# An antibody Fv against a Woesebacteria carrier domain

The target was a carrier domain-containing protein from Candidatus Woesebacteria, possibly a single domain of the full protein. The binding site was a strongly acidic surface of helices and loops.

Target sequence: MDKVNEIKSLLAEQIGVEAEDIKETDSFSEDLHMGPAEMADFSETLKKLEVDMAKIDFTNIETVGELLETLELHE

Starting Fv, heavy chain (HC) and light chain (LC): VH: EVQLVQSGAEVKKPGESLRISCKGSGYNFNLGFISWVRQMPGKGLEWMGRIYTRENEANYSPSFQGHVTLSADKSISTAYLQWSSLKASDTAIYYCARRNVMAPPASTSWGQGTLVTVSS VL: DIQMTQSPSSLSASVGDRVTITCRASQSIDNWLNWYQQKPGKAPKLLIYAATSLASGVPSRFSGRLSGTDFTLTISSLQPEDFATYYCQQSYRRVKTFGQGTKVEIK

Co-folded model of the target and the binder:
Amino acid sequence: MDKVNEIKSLLAEQIGVEAEDIKETDSFSEDLHMGPAEMADFSETLKKLEVDMAKIDFTNIETVGELLETLELHE
Amino acid sequence: EVQLVQSGAEVKKPGESLRISCKGSGYNFNLGFISWVRQMPGKGLEWMGRIYTRENEANYSPSFQGHVTLSADKSISTAYLQWSSLKASDTAIYYCARRNVMAPPASTSWGQGTLVTVSS
Amino acid sequence: DIQMTQSPSSLSASVGDRVTITCRASQSIDNWLNWYQQKPGKAPKLLIYAATSLASGVPSRFSGRLSGTDFTLTISSLQPEDFATYYCQQSYRRVKTFGQGTKVEIK
């Protein structure tokens, strides 16, 4: 199963939107309205997907696209 | 090593069009953003906008919305900053920049800058 | 747009001095504040991100702090290579904004 789609689906579920409505240019804070608590919850969700959490620095990752880039999930 | 190499200096007249380039290497150009920053002579830094290269989607500072166009050509790993009609007030150095988000700690790669001179 | 106000606009200092530069945001930006260094004729360089985190390769004499909407960059012992102009930048919104800059000059 495509991990990009799985990540977007889990993100969409957490914030109450459709996965197709999440744009890779969306910022977690400004566009998705995710504060520290929501980001912490999402981090726990990512751990369940066997994501290499050592690659992720949410203090430097603003957008969905940057998260996907950090995880090397796009060509 | 991540590198951004910009096109050379330009001397133009008001009303002329111009496109300057920023070629990326040493990373997957299809991922992430390229930002553009203006620095007028003797002045500070101004953020112009950024382009998400994977989807060719740009967002702009209101000061530059409608005056410039950002685009990218993934086939040659190149981002562009373009004016359809230059003004004398466009005289400045233009930088492209990219944040490296792959692993902490963060870093930023910058192009060497492109001097654009617009005069009658 | 979020306004970023830096102070001072310039300062003179000697090698070994402790230097502090401040930046105020016009509204809350949490810790989404970067500090850049720029030398004449060169592109800027990231020093601090997330208000307090050192960027790759940046010496530990640089540090950042925040209190509400007030942010500071401190150089604990100024070195010859630190004479430059420093900019803060908020990255809280899609539209980024820089402060006006602070020039650090040799006394």

The site comprised target residues from Glu24 to Asp31, Pro36, and much of the stretch from Ala54 to Glu75. Numbering ran sequentially along each chain, not by an antibody scheme, and residues without an HC or LC label belong to the target. All structures and outcomes came from computational prediction, not from an assay. Each mutant was compared with the template, the best design up to that point.

## CDR-H1 and the CDR3 loops

With HC G32R and HC A106V, the binder was predicted to bind far less tightly. In the template, HC Gly32 grazed Glu69 and HC Ala106 lay against Asn60. The mutant could not be placed reliably, so its contacts were unknown. Arginine could in principle pair with Glu69, but there may have been no room for it.

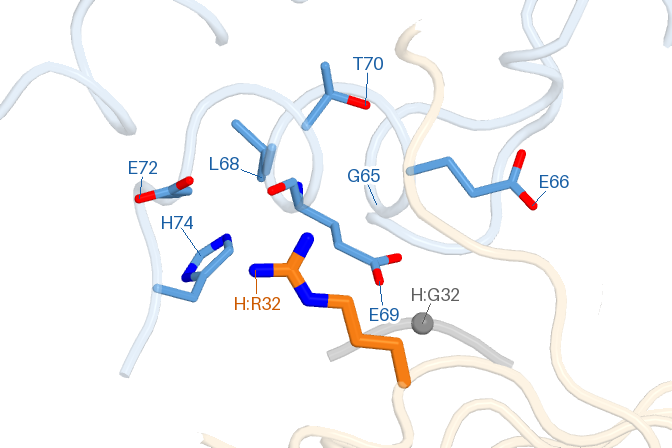
HC G32R overlaid on the template's pose near target Glu66, Glu69 and Thr70, with the old side chain gray, the new one orange and target residues blue. Dashes in these pictures mark polar contacts in a single prediction; the discussion ignores those that don't recur across predictions.

Within the binder, HC G32Y and LC S91R sharply decreased predicted affinity. Again no trustworthy pose emerged. Both substitutions put bulk where small residues had just reached the target, HC Gly32 at Glu69 and LC Ser91 at Glu62, so crowding at either position was plausible.

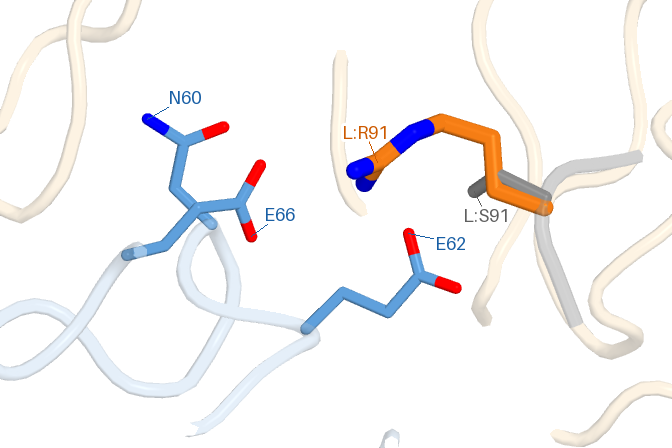
LC S91R overlaid on the template's pose near target Asn60, Glu62 and Glu66.

For the HC P105T and LC R94K mutant, predicted affinity rose, and it became the template. LC Lys94 kept the arginine's salt bridge to Asp31 and backbone hydrogen bond to Glu30. It gave up a bond to the Thr25 backbone but packed against Ser27 and Asp31.

HC residue 105 made no stable contact in either form, yet its loop shifted: HC Ala103 gained a backbone-to-backbone bond with Lys55 and HC Met102 reached Thr70, while HC Val101 and HC Pro104 lost contacts. Removing the rigid proline may have let CDR-H3 settle, although neither substitution was tested alone.

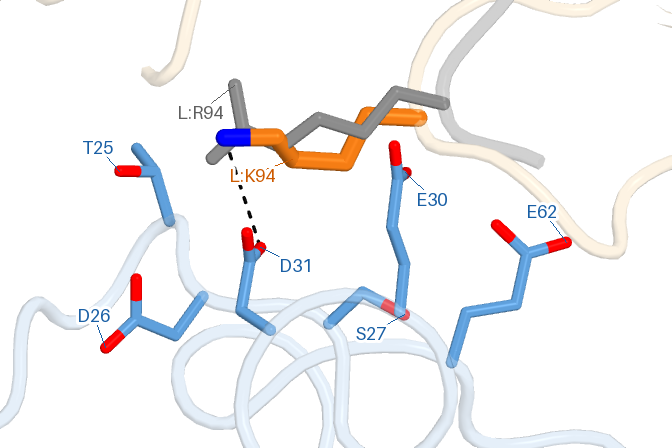
LC R94K beside target Thr25, Ser27, Glu30 and Asp31.

The HC T108V and LC R93K substitutions boosted modelled affinity, and both were carried forward. HC residue 108 stayed off the target, while LC Lys93 still lay against Glu30 but lacked the arginine's salt bridge. The contacts did not explain the gain.

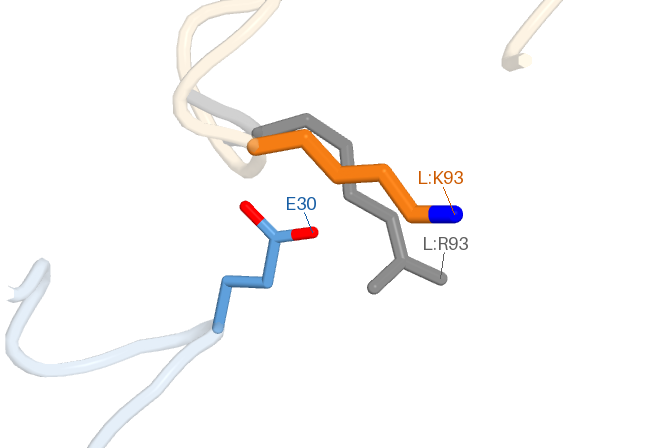
LC R93K beside target Glu30.

## CDR-H2 and neighbouring loops

With HC R54K and LC K94A, the binder was predicted to bind less tightly. HC Lys54 retained the salt bridge to Glu24 but lost the arginine's packing on His74. LC Ala94 kept only the backbone bond to Glu30, which needs no side chain. Losing the Asp31 salt bridge and nearby packing was a likely cost.

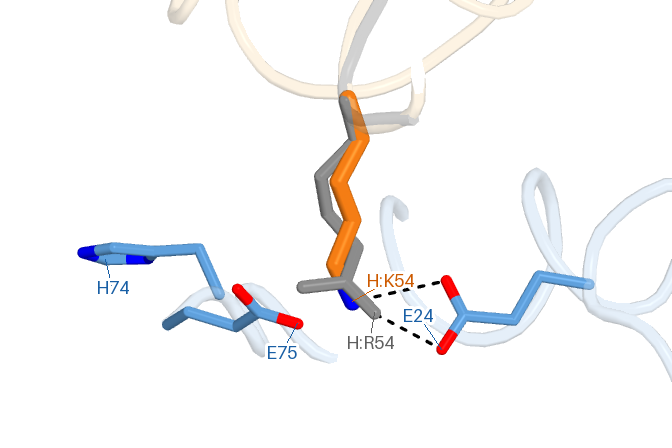
HC R54K near target Glu24, His74 and Glu75.

The HC R50S and HC V101S substitutions decreased computed affinity. HC Arg50 had hydrogen-bonded to the Thr25 backbone, whereas serine made no lasting contact. HC Ser101 traded valine's packing on Glu66 and Thr70 for a bond to the Asn60 backbone, which apparently did not make up for the combined losses.

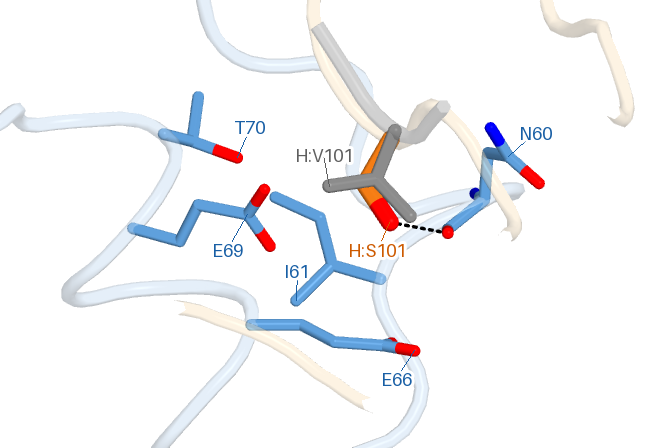
HC V101S among target Asn60, Ile61, Glu66 and Thr70.

For the HC V101E and LC S91T mutant, predicted affinity fell steeply. HC Glu101 lost the Thr70 contact and brought negative charge close to Glu66 and Glu69, where repulsion was likely. LC Thr91 lost the hydrogen bond that serine had made to Glu62 in this template. The bond between HC Ala103 and Lys55 also disappeared.

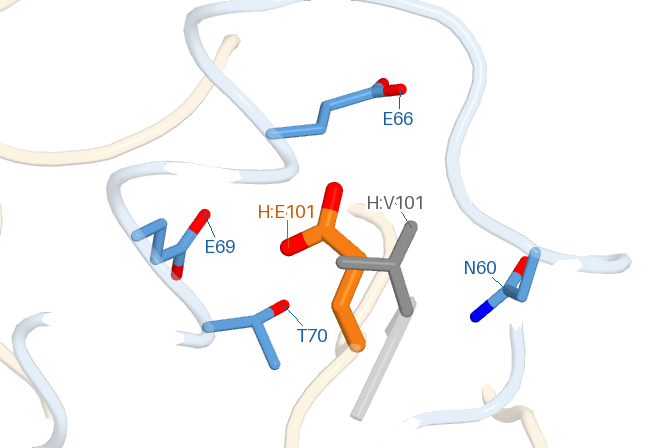
HC V101E near target Glu66, Glu69 and Thr70.

## Light-chain contacts around Ser29 and Thr59

The LC A50F and LC Y92I substitutions left modelled affinity about level and were not kept. LC Phe50 rested on Thr59 as alanine had. LC Ile92 lost tyrosine's packing on Ser29 but preserved the backbone hydrogen bond to it. Both positions seemed to tolerate a different hydrophobic side chain.

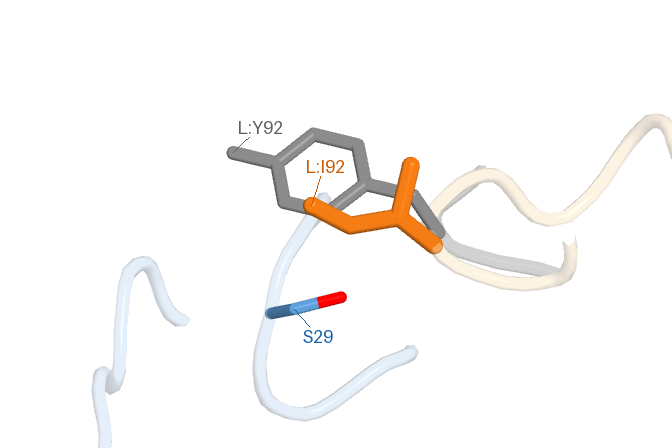
LC Y92I beside target Ser29.

With HC N100S and LC Y49L, the binder was expected to bind less tightly. HC residue 100 only brushed Asn60 before and after. The framework residue LC Tyr49, however, had hydrogen-bonded to Asp57 and packed on Asn60; leucine, lacking both hydroxyl and ring, hardly reached the target. That loss may have mattered, as may a swap in which HC Arg50 replaced HC Arg99 in a salt bridge with Glu62.

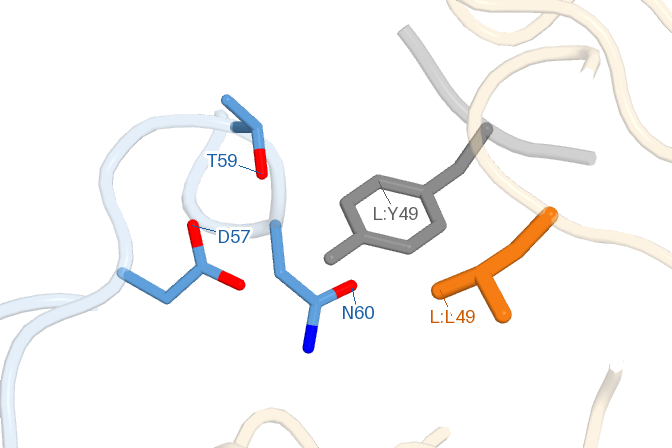
LC Y49L near target Asp57, Thr59 and Asn60.

The HC N28R and LC Y92D substitutions decreased predicted affinity. HC Arg28 formed a salt bridge to Glu75, where asparagine had made no stable contact. LC Asp92, however, lost both the packing and the backbone bond at Ser29, and the same arginine swap occurred at Glu62. Since isoleucine had preserved the Ser29 bond, aspartate's charge may have been unwelcome on this acidic surface.

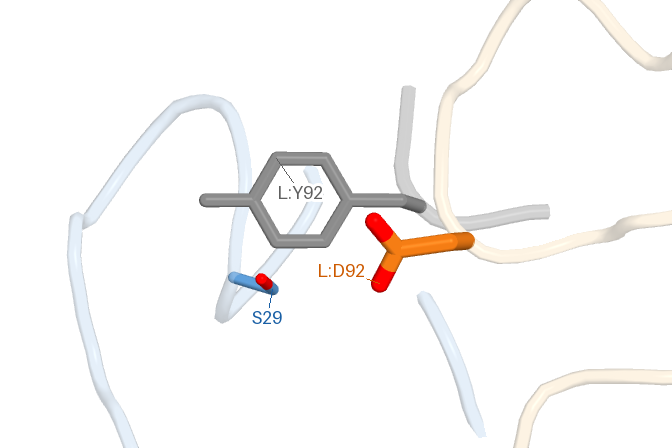
LC Y92D beside target Ser29.

For the HC N28Q and LC K93H mutant, computed affinity fell. HC Gln28 gained a hydrogen bond to His74, and LC His93 added one to Glu30 while keeping its packing there. LC Lys94 lost its packing on Asp31. These contacts did not clearly account for the decline, though a mostly neutral histidine would attract Glu30 less than lysine.

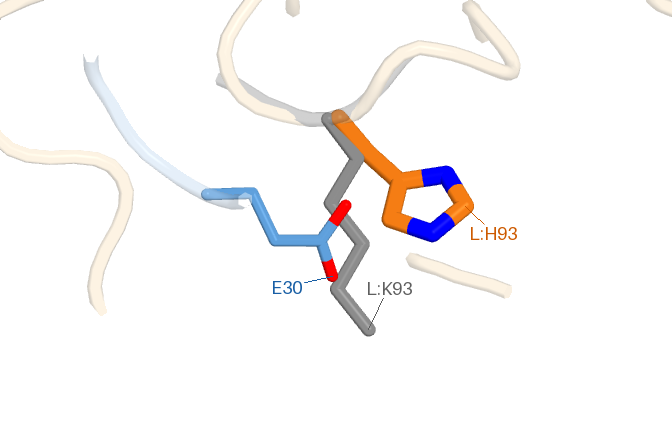
LC K93H beside target Glu30.

## Around target Glu62 to Glu69

The HC L31F and HC R99G substitutions severely compromised predicted affinity. No reliable pose was found. HC Leu31 had packed on Glu69 and His74. HC Arg99 had salt-bridged Glu62 and Glu66 and hydrogen-bonded to the side chain and backbone of Asn60. Glycine could supply none of this, making it the likelier cause.

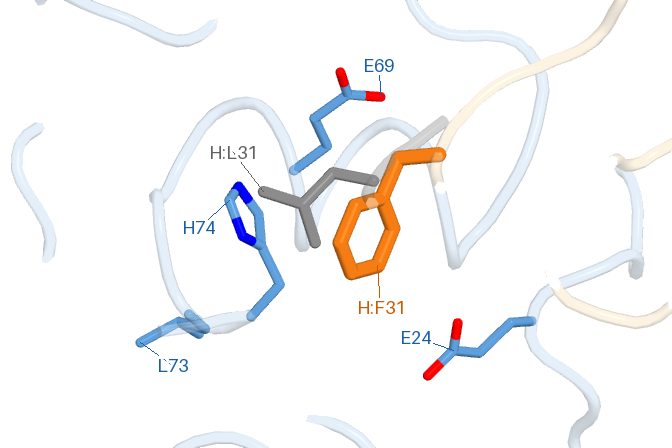
HC L31F near target Glu24, Glu69, Leu73 and His74.

With HC R98I and HC N100P, the binder was predicted to bind far less tightly. HC Ile98 lost the salt bridge to Glu69, and HC Pro100 lost a faint contact with Asn60. Proline may also have distorted the backbone next to HC Arg99, which stopped packing on Glu62.

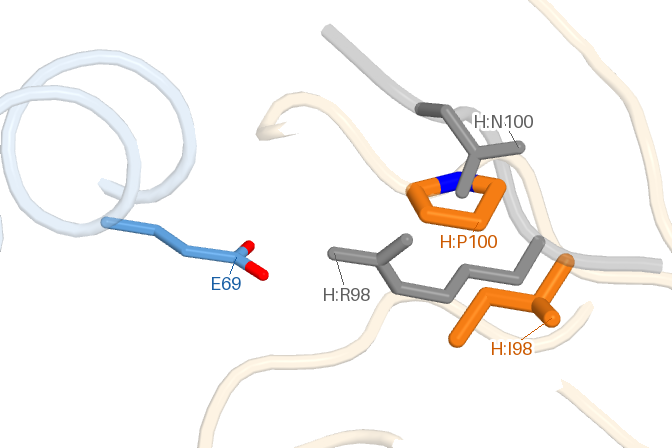
HC R98I and HC N100P near target Glu69.

The HC L31Y and LC K96E substitutions decreased modelled affinity. HC Tyr31 stayed on Glu69 and exchanged His74 for Glu72. LC Glu96 turned a salt bridge with Glu62 into a pairing of like charges, the more evident liability.

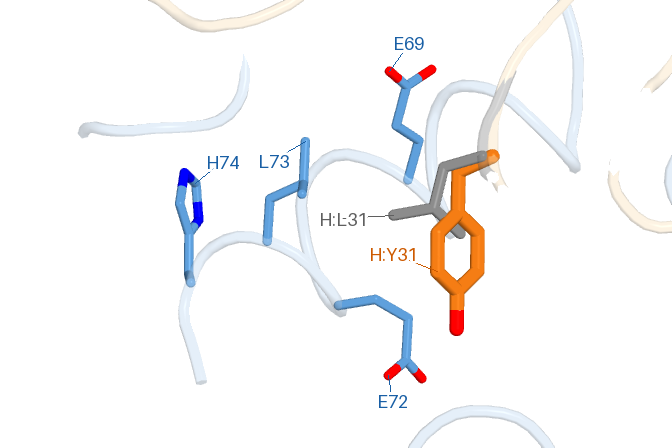
HC L31Y near target Glu69, Glu72 and His74.

## CDR-H1 and the edges of the site

For the HC G32P and HC E55Q mutant, predicted affinity stayed about level, and the template was retained. HC Gln55 removed a like charge beside Glu24 but drew away from it. HC Pro32 packed on Glu69, while HC Leu31 lost its contacts with Glu69 and His74. Gains and losses may have cancelled. Position 32 evidently did not require glycine and could take a compact residue.

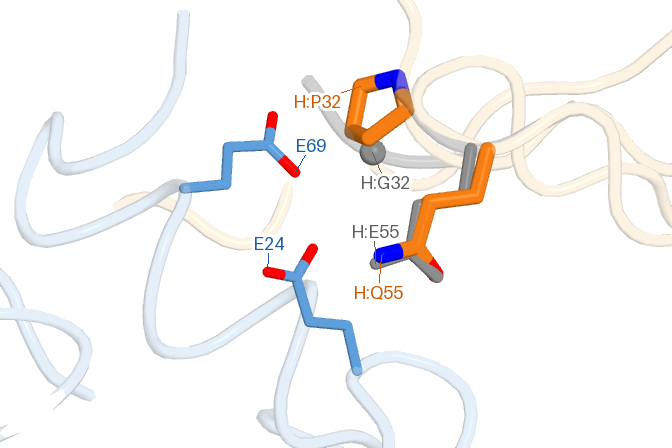
HC E55Q and HC G32P near target Glu24 and Glu69.

The HC F29S and LC K93R substitutions boosted predicted affinity, giving a new template. LC Arg93 restored the salt bridge to Glu30. HC residue 29 had no stable target contact before or after, but HC Phe33 gained packing on Gly65 and HC Val101 on Asn60 and Ile61, while HC Leu31 disengaged. Because the reverse substitution at LC position 93 had also accompanied a gain, arginine alone could not be credited.

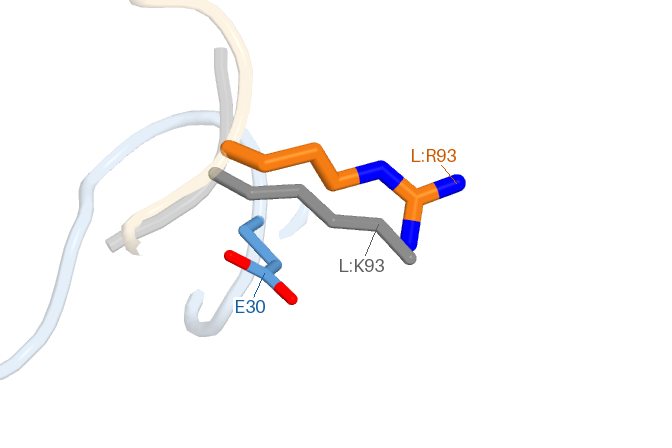
LC K93R beside target Glu30.

## What the target favored

This last mutant was the best overall, with a confidently modelled interface and predicted binding far better than at the start. It carried HC F29S, HC P105T, HC T108V and LC R94K, with LC position 93 back at arginine.

Final sequence: VH: EVQLVQSGAEVKKPGESLRISCKGSGYNSNLGFISWVRQMPGKGLEWMGRIYTRENEANYSPSFQGHVTLSADKSISTAYLQWSSLKASDTAIYYCARRNVMAPTASVSWGQGTLVTVSS VL: DIQMTQSPSSLSASVGDRVTITCRASQSIDNWLNWYQQKPGKAPKLLIYAATSLASGVPSRFSGRLSGTDFTLTISSLQPEDFATYYCQQSYRKVKTFGQGTKVEIK

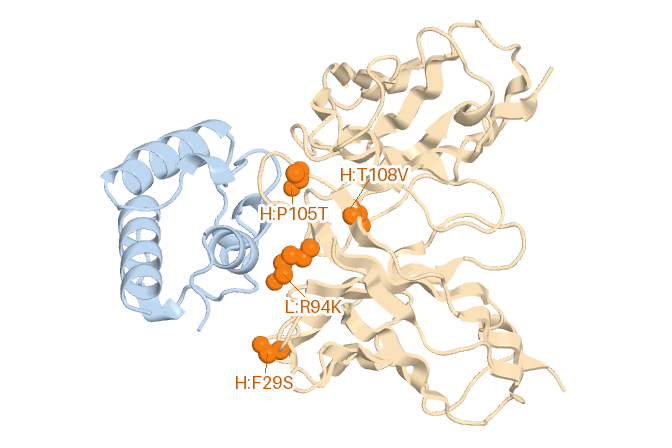
The final complex, with the target pale blue, the binder pale orange and side chains differing from the start as orange spheres.

The predictions favored basic side chains paired with the target's carboxylates: HC Arg99 with Glu62 and Glu66, HC Arg98 with Glu69, HC Arg54 with Glu24, LC Lys96 with Glu62, LC Lys94 with Asp31, and arginine or lysine at LC position 93 beside Glu30. Around these, the best model used hydroxyls at LC Tyr49 for Asp57, LC Ser91 for Glu62 and HC Tyr52 for Glu24. Nonpolar packing came from HC Phe33, HC Val101, HC Met102 and LC Trp32, and backbone bonds joined HC Ala103 to Lys55 and LC Tyr92 to Ser29.

Because substitutions came in pairs, individual contributions remained inferences. The predictions disfavored designs with acidic residues at HC position 101 or LC positions 92 and 96, long or bulky residues at HC position 32, anything tried that was larger than serine at LC position 91, or loss of the central arginines. New polar contacts at the rim, as from HC position 28, were not enough to improve predicted binding.